# An antibody Fv against a Pseudomonas DUF3969 family protein

The target is a DUF3969 family protein from Pseudomonas.

Target sequence: MKMICVPLTLEAMRLLDINDCPDSLLETIHLTDEDYKKLLISGAVETINNTLGKIIDDYEDESINTNEDLIKALAIFKDHLTPENSSIMKKLIHLNTIAIKNHTGLFFFF

Starting heavy (HC) and light (LC) variable domains, each numbered sequentially: VH: DVQLQQSGAELVRPGASVKLSCKASGYTFNNILSHWVKQTPVHGLEWIGAIDLYFQETAYSQKFKGKATKTADKSSSTAYMELRSLTSEDSAVYYCTITVFMKKNENYWGQGTLVTVSS VL: DIVMTQSPKSMSMSVGERVTLSCKASENIHRYLSWYQQKPEQSPKLLIYGASNRFTGVPDRFTGSGSATDFTLTLSSVQAEDLADYYCGQNYSSTLTFGAGTKLELK

A model of the two together, with the target as the first chain:
Amino acid sequence: MKMICVPLTLEAMRLLDINDCPDSLLETIHLTDEDYKKLLISGAVETINNTLGKIIDDYEDESINTNEDLIKALAIFKDHLTPENSSIMKKLIHLNTIAIKNHTGLFFFF
Amino acid sequence: DVQLQQSGAELVRPGASVKLSCKASGYTFNNILSHWVKQTPVHGLEWIGAIDLYFQETAYSQKFKGKATKTADKSSSTAYMELRSLTSEDSAVYYCTITVFMKKNENYWGQGTLVTVSS
Amino acid sequence: DIVMTQSPKSMSMSVGERVTLSCKASENIHRYLSWYQQKPEQSPKLLIYGASNRFTGVPDRFTGSGSATDFTLTLSSVQAEDLADYYCGQNYSSTLTFGAGTKLELK
């Protein structure tokens, strides 16, 4: 099952990095196979990878965890929002905003 | 220490509906995907569907669309599944299960609820 | 849906024997494979998650291995309390699927 999460505190982010974070300290998107396909078809992930030098794919875990990169990612998600993908893209925009507010990051477990 | 407590056995007539429950303890239910699984001797373990509590989104196996409806009560950490228009083919043990992704995809199962549909 | 194929369907053993159970996925599921033990009148219990990680309290005679499409559960020395049905299941897809199971019986 594919997942995207945001640690709610810097300590939660540290715990996540050592695979010891309580789930209550995260906000999490559980992606259906359909959500994942809509996200890929949107081009947002490809644009983030190219723009931020990330490798968000179904092979490895990846993160966006600097303020500068989170602001860029937020703009990319908003730019790729369509009626067809709004259910997943709005959730990503929401988590991205939380990551910026809490000074943490977006974590992709594909 | 995650524990899933399911509602008790049900004996029901064909055509009726039943609502099963699954209460989680030792875990924050608002960050979990709760699954339901049917078990019969003929078909083994079959996934029915899931509910995402935070976004209140559901997914269903194609086989169970129209048969099952999933809801949840975040304040009581309880997931529900309603089975409608029951037939003898709906007689089974029904399990709830959750996956804890941050603990390396550990998953936990409820004790099961026996549903018997008899005329 | 991802099809999970288990073999053998059943197996008769003596206590102390080494057992190997097979589970094959119809497509690459990476390491998103779990093994379950189910005794009569009980719910499935998690043995192995993430292909090779033992769940809390599972004896070290249980070893999971494999990745991608081919997975194995090995019992190094079967005990009487290990007689049960064993299932594999994948959670790579948002649609969970399970093998048909392997019944482990005492000779």

All structures and binding effects here are computational predictions, not measurements.

## Around the target's Met1, His30 and Asp33

Trial 1 combines HC Leu33→Tyr with HC Ser34→Met, and the pair is computed to be strongly favorable. Like the leucine before it, Tyr33 in CDR-H1 rests against target Met1 and His30, where a broad aromatic ring plausibly fits better. Position 34 makes no lasting target contact as either residue, and HC Asn31 loses its backbone hydrogen bond to His30. The gain cannot be assigned to one mutation. Both are kept, and this design becomes the reference, the best so far, on which further trials are built.

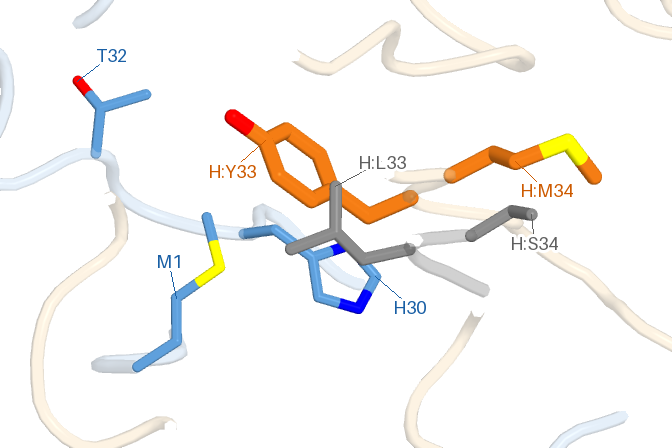
HC Leu33→Tyr and Ser34→Met with target Met1, His30 and Thr32, showing old side chains in gray, new ones in orange and the target's residues in blue. Throughout, dashed lines are the polar contacts of just the one model drawn; only those that persist from model to model count as bonds in the text.

In trial 2, HC Phe55→Tyr with LC Ser94→Ile is computed to be very unfavorable. In the reference, Phe55 in CDR-H2 lies against target Ile29 and Lys91. Ser94 in CDR-L3 touches Met1 and Thr32 and hydrogen-bonds to both the side chain and backbone of Asp33. The variant has no reliable binding pose, so its contacts are unknown. Losing the serine hydroxyl is a possible cause, and the pair is discarded.

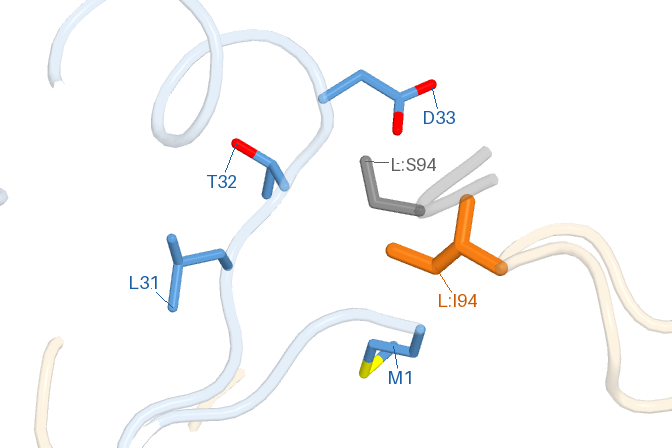
LC Ser94→Ile with target Met1, Leu31, Thr32 and Asp33.

Trial 3, HC Thr28→Ser plus LC Ser93→Ile, is computed to be highly unfavorable, again without a trustworthy pose. Serine lacks a methyl group of Thr28, which sits against target Ser24, while isoleucine cannot supply the hydrogen bond that Ser93 makes to target Asp33. Either loss could matter, and neither mutation is kept.

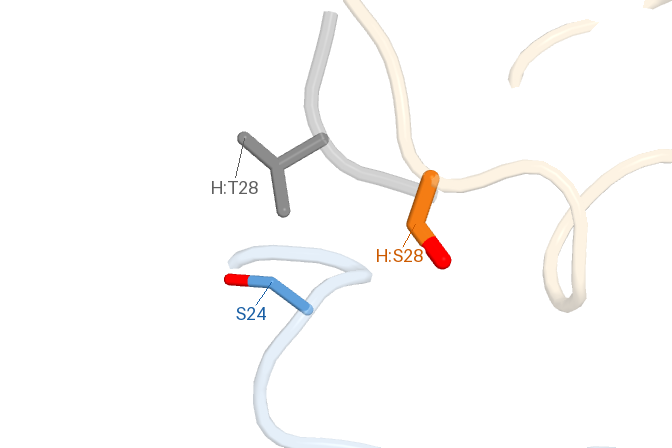
HC Thr28→Ser, overlaid on the reference pose, with target Ser24.

## The heavy-chain loops and the target's strands

Trial 4 makes HC Phe55→Leu and HC Phe101→His, which together are computed to be strongly unfavorable. Phe55 covers target Ile29 and Lys91, and Phe101 in CDR-H3 nestles against Met3 and Phe109. The variant cannot be placed with confidence. Leucine gives up a flat ring and histidine brings polarity to a greasy patch, so both may weaken packing. The reference stands.

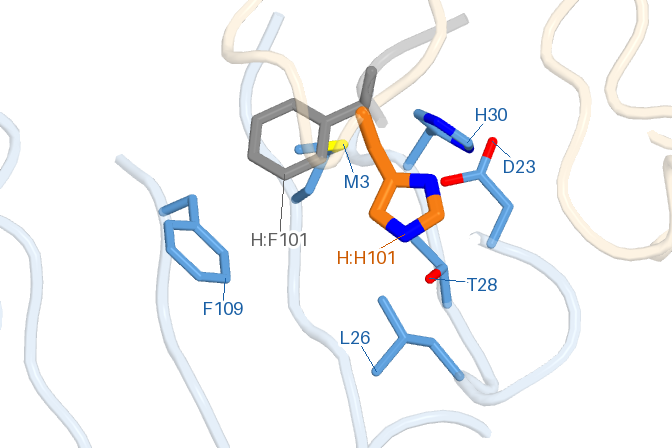
HC Phe101→His with target Met3, Asp23, Leu26, Thr28, His30 and Phe109.

HC Tyr33→Phe, alone in trial 5, is computed to be unfavorable by a wide margin. Phenylalanine still meets target Met1 and His30, so the contacts do not explain the drop. Since only the hydroxyl is removed, the predictions evidently value more than the ring here. Tyr33 stays.

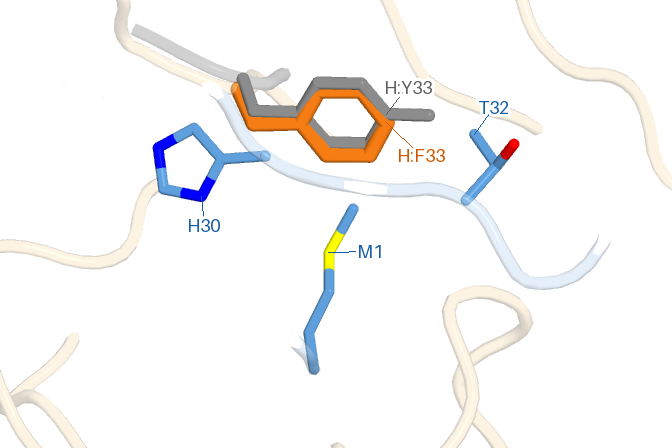
HC Tyr33→Phe with target Met1, His30 and Thr32.

For trial 6, HC Asn30→Thr joins LC Ser94→Asp, and the result is computed to be very unfavorable. Asn30 in CDR-H1 rests on target Leu26 and hydrogen-bonds to its backbone, while its own backbone bonds to Asp23. No dependable pose emerges for the variant. Threonine may not reproduce the amide's reach, and Asp94 would bring a negative charge toward target Asp33. Both are dropped.

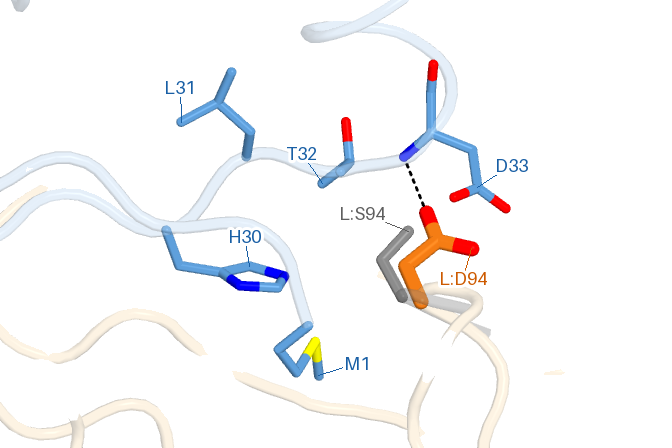
LC Ser94→Asp with target Met1, His30, Leu31, Thr32 and Asp33.

Trial 7 introduces HC Tyr33→Arg and HC Tyr54→Arg, a combination computed to be highly unfavorable. It removes the ring on target Met1 and His30, along with a CDR-H2 tyrosine that touches Glu27 and hydrogen-bonds to Glu27 and His94. Arginine might seem a natural partner for Glu27, but the variant's pose is unresolved. Flexible, charged chains may be poor substitutes for these rings, and the tyrosines remain.

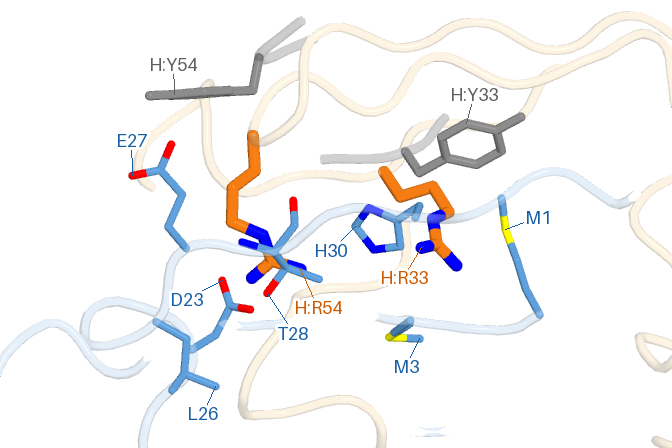
HC Tyr33→Arg and Tyr54→Arg, overlaid on the reference pose, with target Met1, Met3, Glu27 and His30 among the residues drawn.

In trial 8, HC Phe29→Leu with HC Phe55→Met is computed to be unfavorable. Phe29 only grazes target Asp23, and Leu29 makes no steady contact. Met55 keeps Lys91 but loses Ile29, and HC Met102 no longer rests on Asp23. A ring at 55 may span Ile29 and Lys91 better, though the change at 29 could also disturb its loop. The pair is set aside.

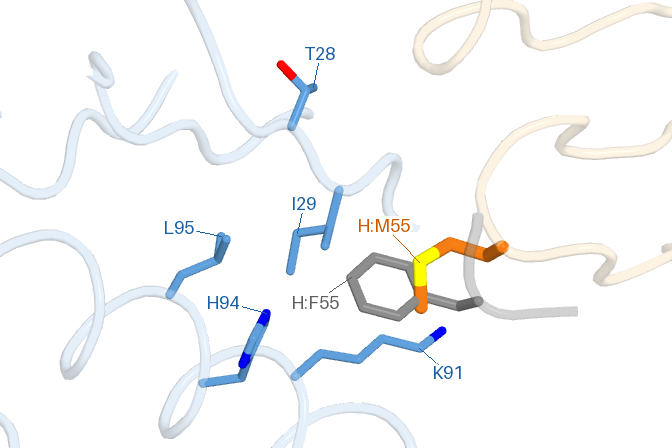
HC Phe55→Met with target Thr28, Ile29, Lys91, His94 and Leu95.

## Near the target's Asp58, His30 and Lys91

Trial 9 pairs LC Tyr92→Arg with LC Ser94→Asp and is computed to be strongly unfavorable. Arg92 in CDR-L3 loses the tyrosine's backbone hydrogen bond with target Met1. It gains a salt bridge to Asp58 and hydrogen bonds to the backbones of Asp58 and Phe110, but sits near the positive Lys2. LC His30 also bonds to the Asp58 backbone. Asp94 keeps the backbone-mediated bonds with target Asp33, but loses the side-chain bond and the Met1 contact, and sets one carboxylate beside another. That repulsion may outweigh the gains, and the pair is not kept.

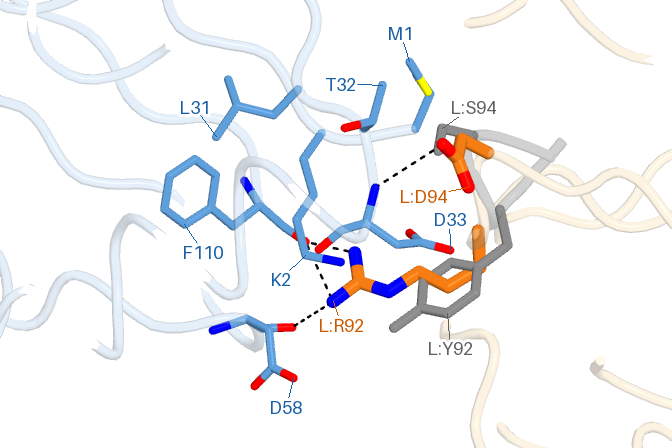
LC Tyr92→Arg and Ser94→Asp with target Met1, Lys2, Asp33, Asp58 and Phe110 among the residues drawn.

Trial 10 changes a single residue, HC Asp52→Thr, and is computed to be very unfavorable, with no credible pose. Asp52 merely brushes target His30, too little to account for the result. It might help shape CDR-H2, and it stays in place.

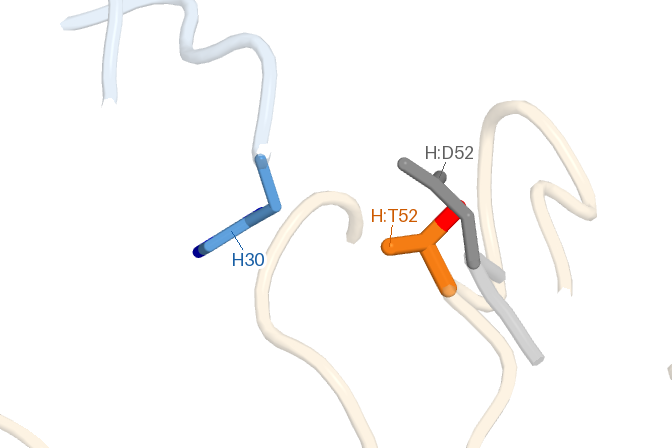
HC Asp52→Thr, overlaid on the reference pose, with target His30.

HC Phe55→Tyr and HC Glu57→Asp, together in trial 11, are computed to be favorable. Tyr55 keeps the ring against target Ile29 and Lys91 and adds a hydrogen bond to Glu27. The shorter Asp57 no longer packs against Lys91 but preserves the salt bridge to it. Either may supply the gain, and both enter the new reference. Since Tyr55 is tolerated here, LC Ile94 looks the likelier cause of the loss in trial 2.

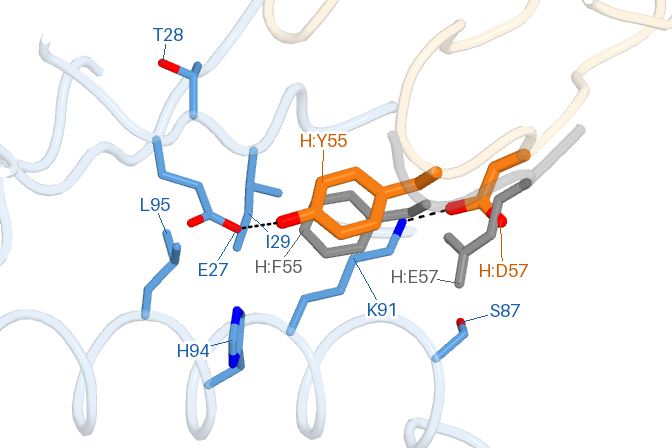
HC Phe55→Tyr and Glu57→Asp with target Glu27, Ile29 and Lys91 among the residues drawn.

## Across the heavy-chain face and CDR-L3

In trial 12, HC Asn31→Asp is computed to be highly unfavorable. Asn31 in CDR-H1 has only glancing contact with target Asp23, Thr28 and His30, yet the variant lacks a reliable pose. Aspartate is nearly the same shape, so the new charge near Asp23 or the loss of the amide's hydrogen-bond donor may be responsible. Asn31 is retained.

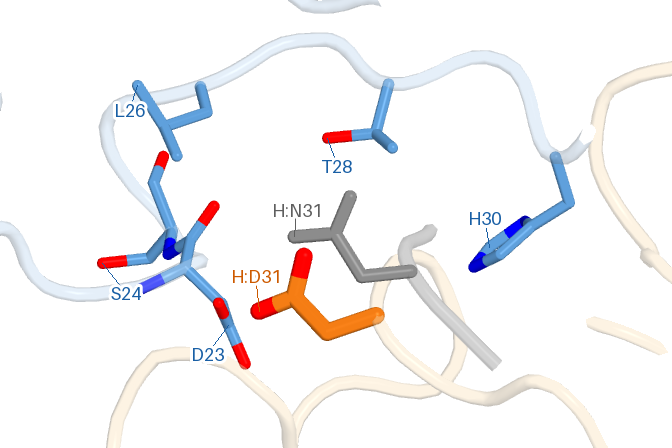
HC Asn31→Asp, overlaid on the reference pose, with target Asp23, Ser24, Leu26, Thr28 and His30.

Trial 13 brings HC Asn31→His and HC Tyr33→Lys, computed to be strongly unfavorable as a pair. The pose is again uncertain. Histidine is bulkier than asparagine, and lysine removes the ring from target Met1 and His30. The effects cannot be separated, but the result fits the earlier replacements of Tyr33. Neither is carried forward.

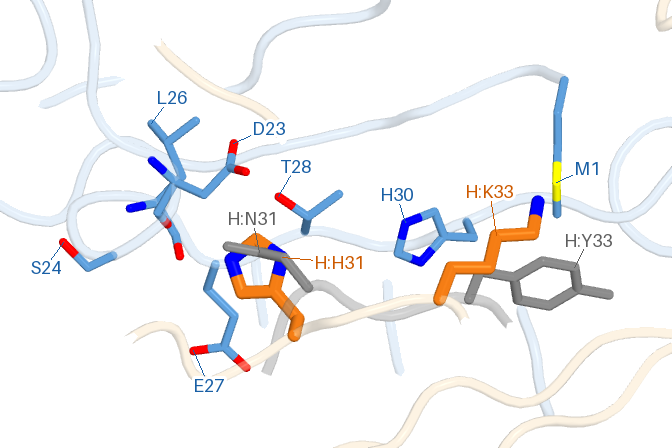
HC Asn31→His and Tyr33→Lys, overlaid on the reference pose, with target Met1, Asp23, Thr28 and His30 among the residues drawn.

Trial 14, HC Met102→Gln with LC Ser94→Asp, is computed to be very unfavorable. Met102 in CDR-H3 lies on target Leu16, Asp23 and Leu26, and the more polar glutamine exchanges Leu16 for Cys21. Asp94 again trades the side-chain hydrogen bond with target Asp33 for a close approach of like charges. LC Tyr92 picks up a hydrogen bond to Asp58, but lost hydrophobic contact and repulsion probably count for more. The reference is unchanged.

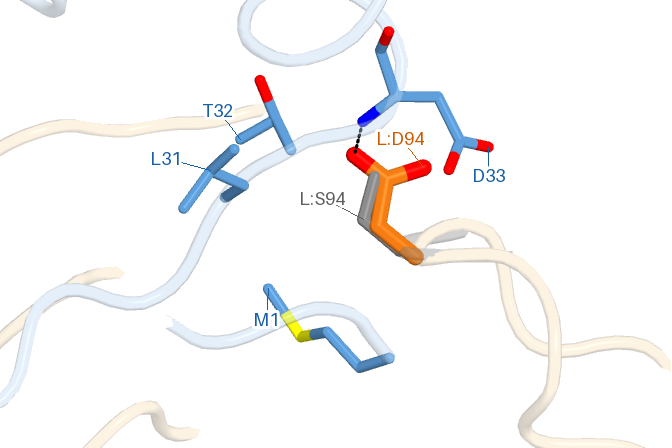
LC Ser94→Asp with target Met1, Leu31, Thr32 and Asp33.

HC Tyr55→Gln, in trial 15, is computed to be unfavorable by a large margin and yields no convincing pose. Glutamine could in principle hydrogen-bond to target Glu27, but it has no ring to lay across Ile29 and Lys91. Together with the leucine and methionine variants, this suggests that position 55 needs an aromatic side chain. Tyr55 remains.

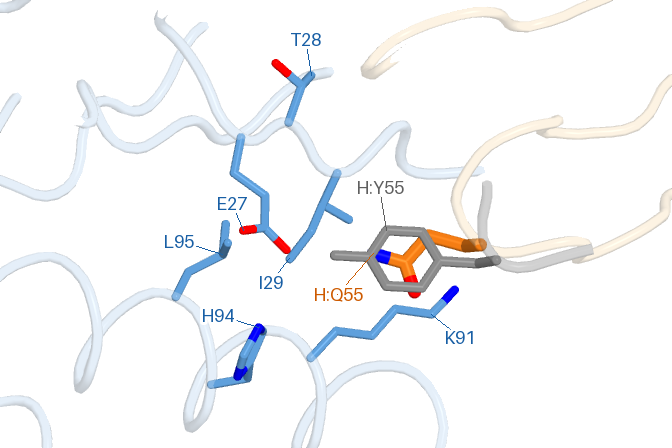
HC Tyr55→Gln, overlaid on the reference pose, with target Glu27, Ile29 and Lys91 among the residues drawn.

Trial 16 makes LC Tyr92→Arg on its own, and it is computed to be favorable. This time the backbone hydrogen bond with target Met1 survives. The arginine adds a salt bridge to Asp58 and a hydrogen bond to the Phe110 backbone, which apparently outweigh its proximity to Lys2. HC Asn31 also settles against target His30. The mutation is kept, and it points to Asp94 as the liability in trial 9, although the reference has changed since then.

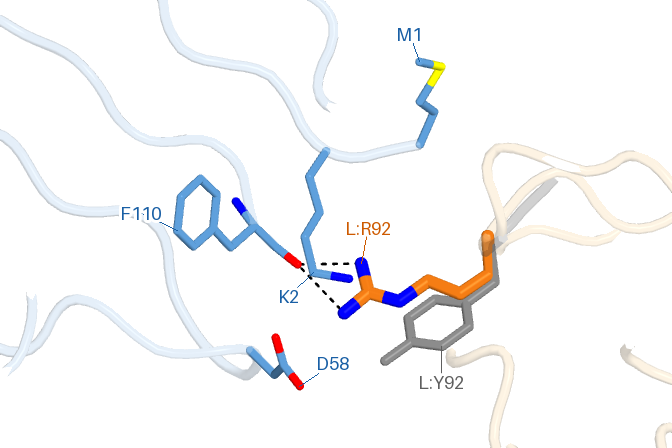
LC Tyr92→Arg with target Met1, Lys2, Asp58 and Phe110.

## The whole interface

The best design overall carries HC Leu33→Tyr, Ser34→Met, Phe55→Tyr and Glu57→Asp, plus LC Tyr92→Arg. It is predicted to bind far better than the start, with a confidently modelled interface.

Final sequences: VH: DVQLQQSGAELVRPGASVKLSCKASGYTFNNIYMHWVKQTPVHGLEWIGAIDLYYQDTAYSQKFKGKATKTADKSSSTAYMELRSLTSEDSAVYYCTITVFMKKNENYWGQGTLVTVSS VL: DIVMTQSPKSMSMSVGERVTLSCKASENIHRYLSWYQQKPEQSPKLLIYGASNRFTGVPDRFTGSGSATDFTLTLSSVQAEDLADYYCGQNRSSTLTFGAGTKLELK

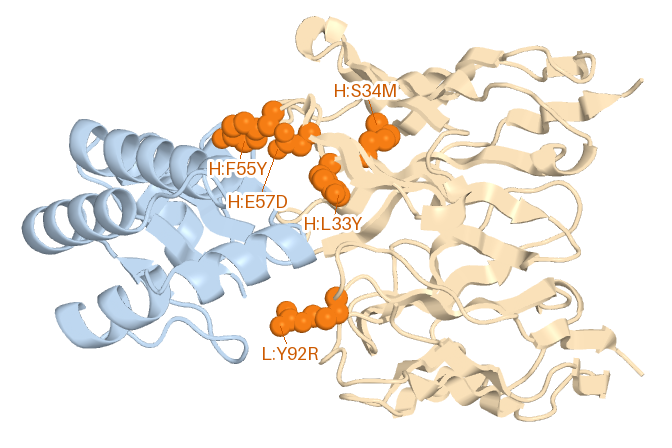
The final complex, with the target in pale blue, the binder in pale orange and the side chains that differ from the start as orange spheres.

The predictions favor tyrosine at HC 33, over target Met1, His30 and Thr32, where even phenylalanine falls short. They favor an aromatic ring at HC 55 across Ile29 and Lys91. The hydrogen bond from Tyr55 to Glu27 is absent from the final model, so packing looks like its steadier role. Hydrophobic side chains seem to suit HC 101, against Met3 and Phe109, and HC 102, against Leu16 and Leu26, though neither was varied alone.

Around these, the predictions favor matched polar groups: an acid at HC 57 for target Lys91, arginine at LC 92 for Asp58, and small hydroxyl side chains at LC 93 and 94 for Asp33. They also favor keeping HC Asn30 and Asn31, which bond to the target backbone at Leu26 and Thr28, and HC Asp52 despite its faint contact. They disfavor acids at HC 31 or LC 94, bulky nonpolar residues in place of the LC serines, and flexible chains in place of the interface rings.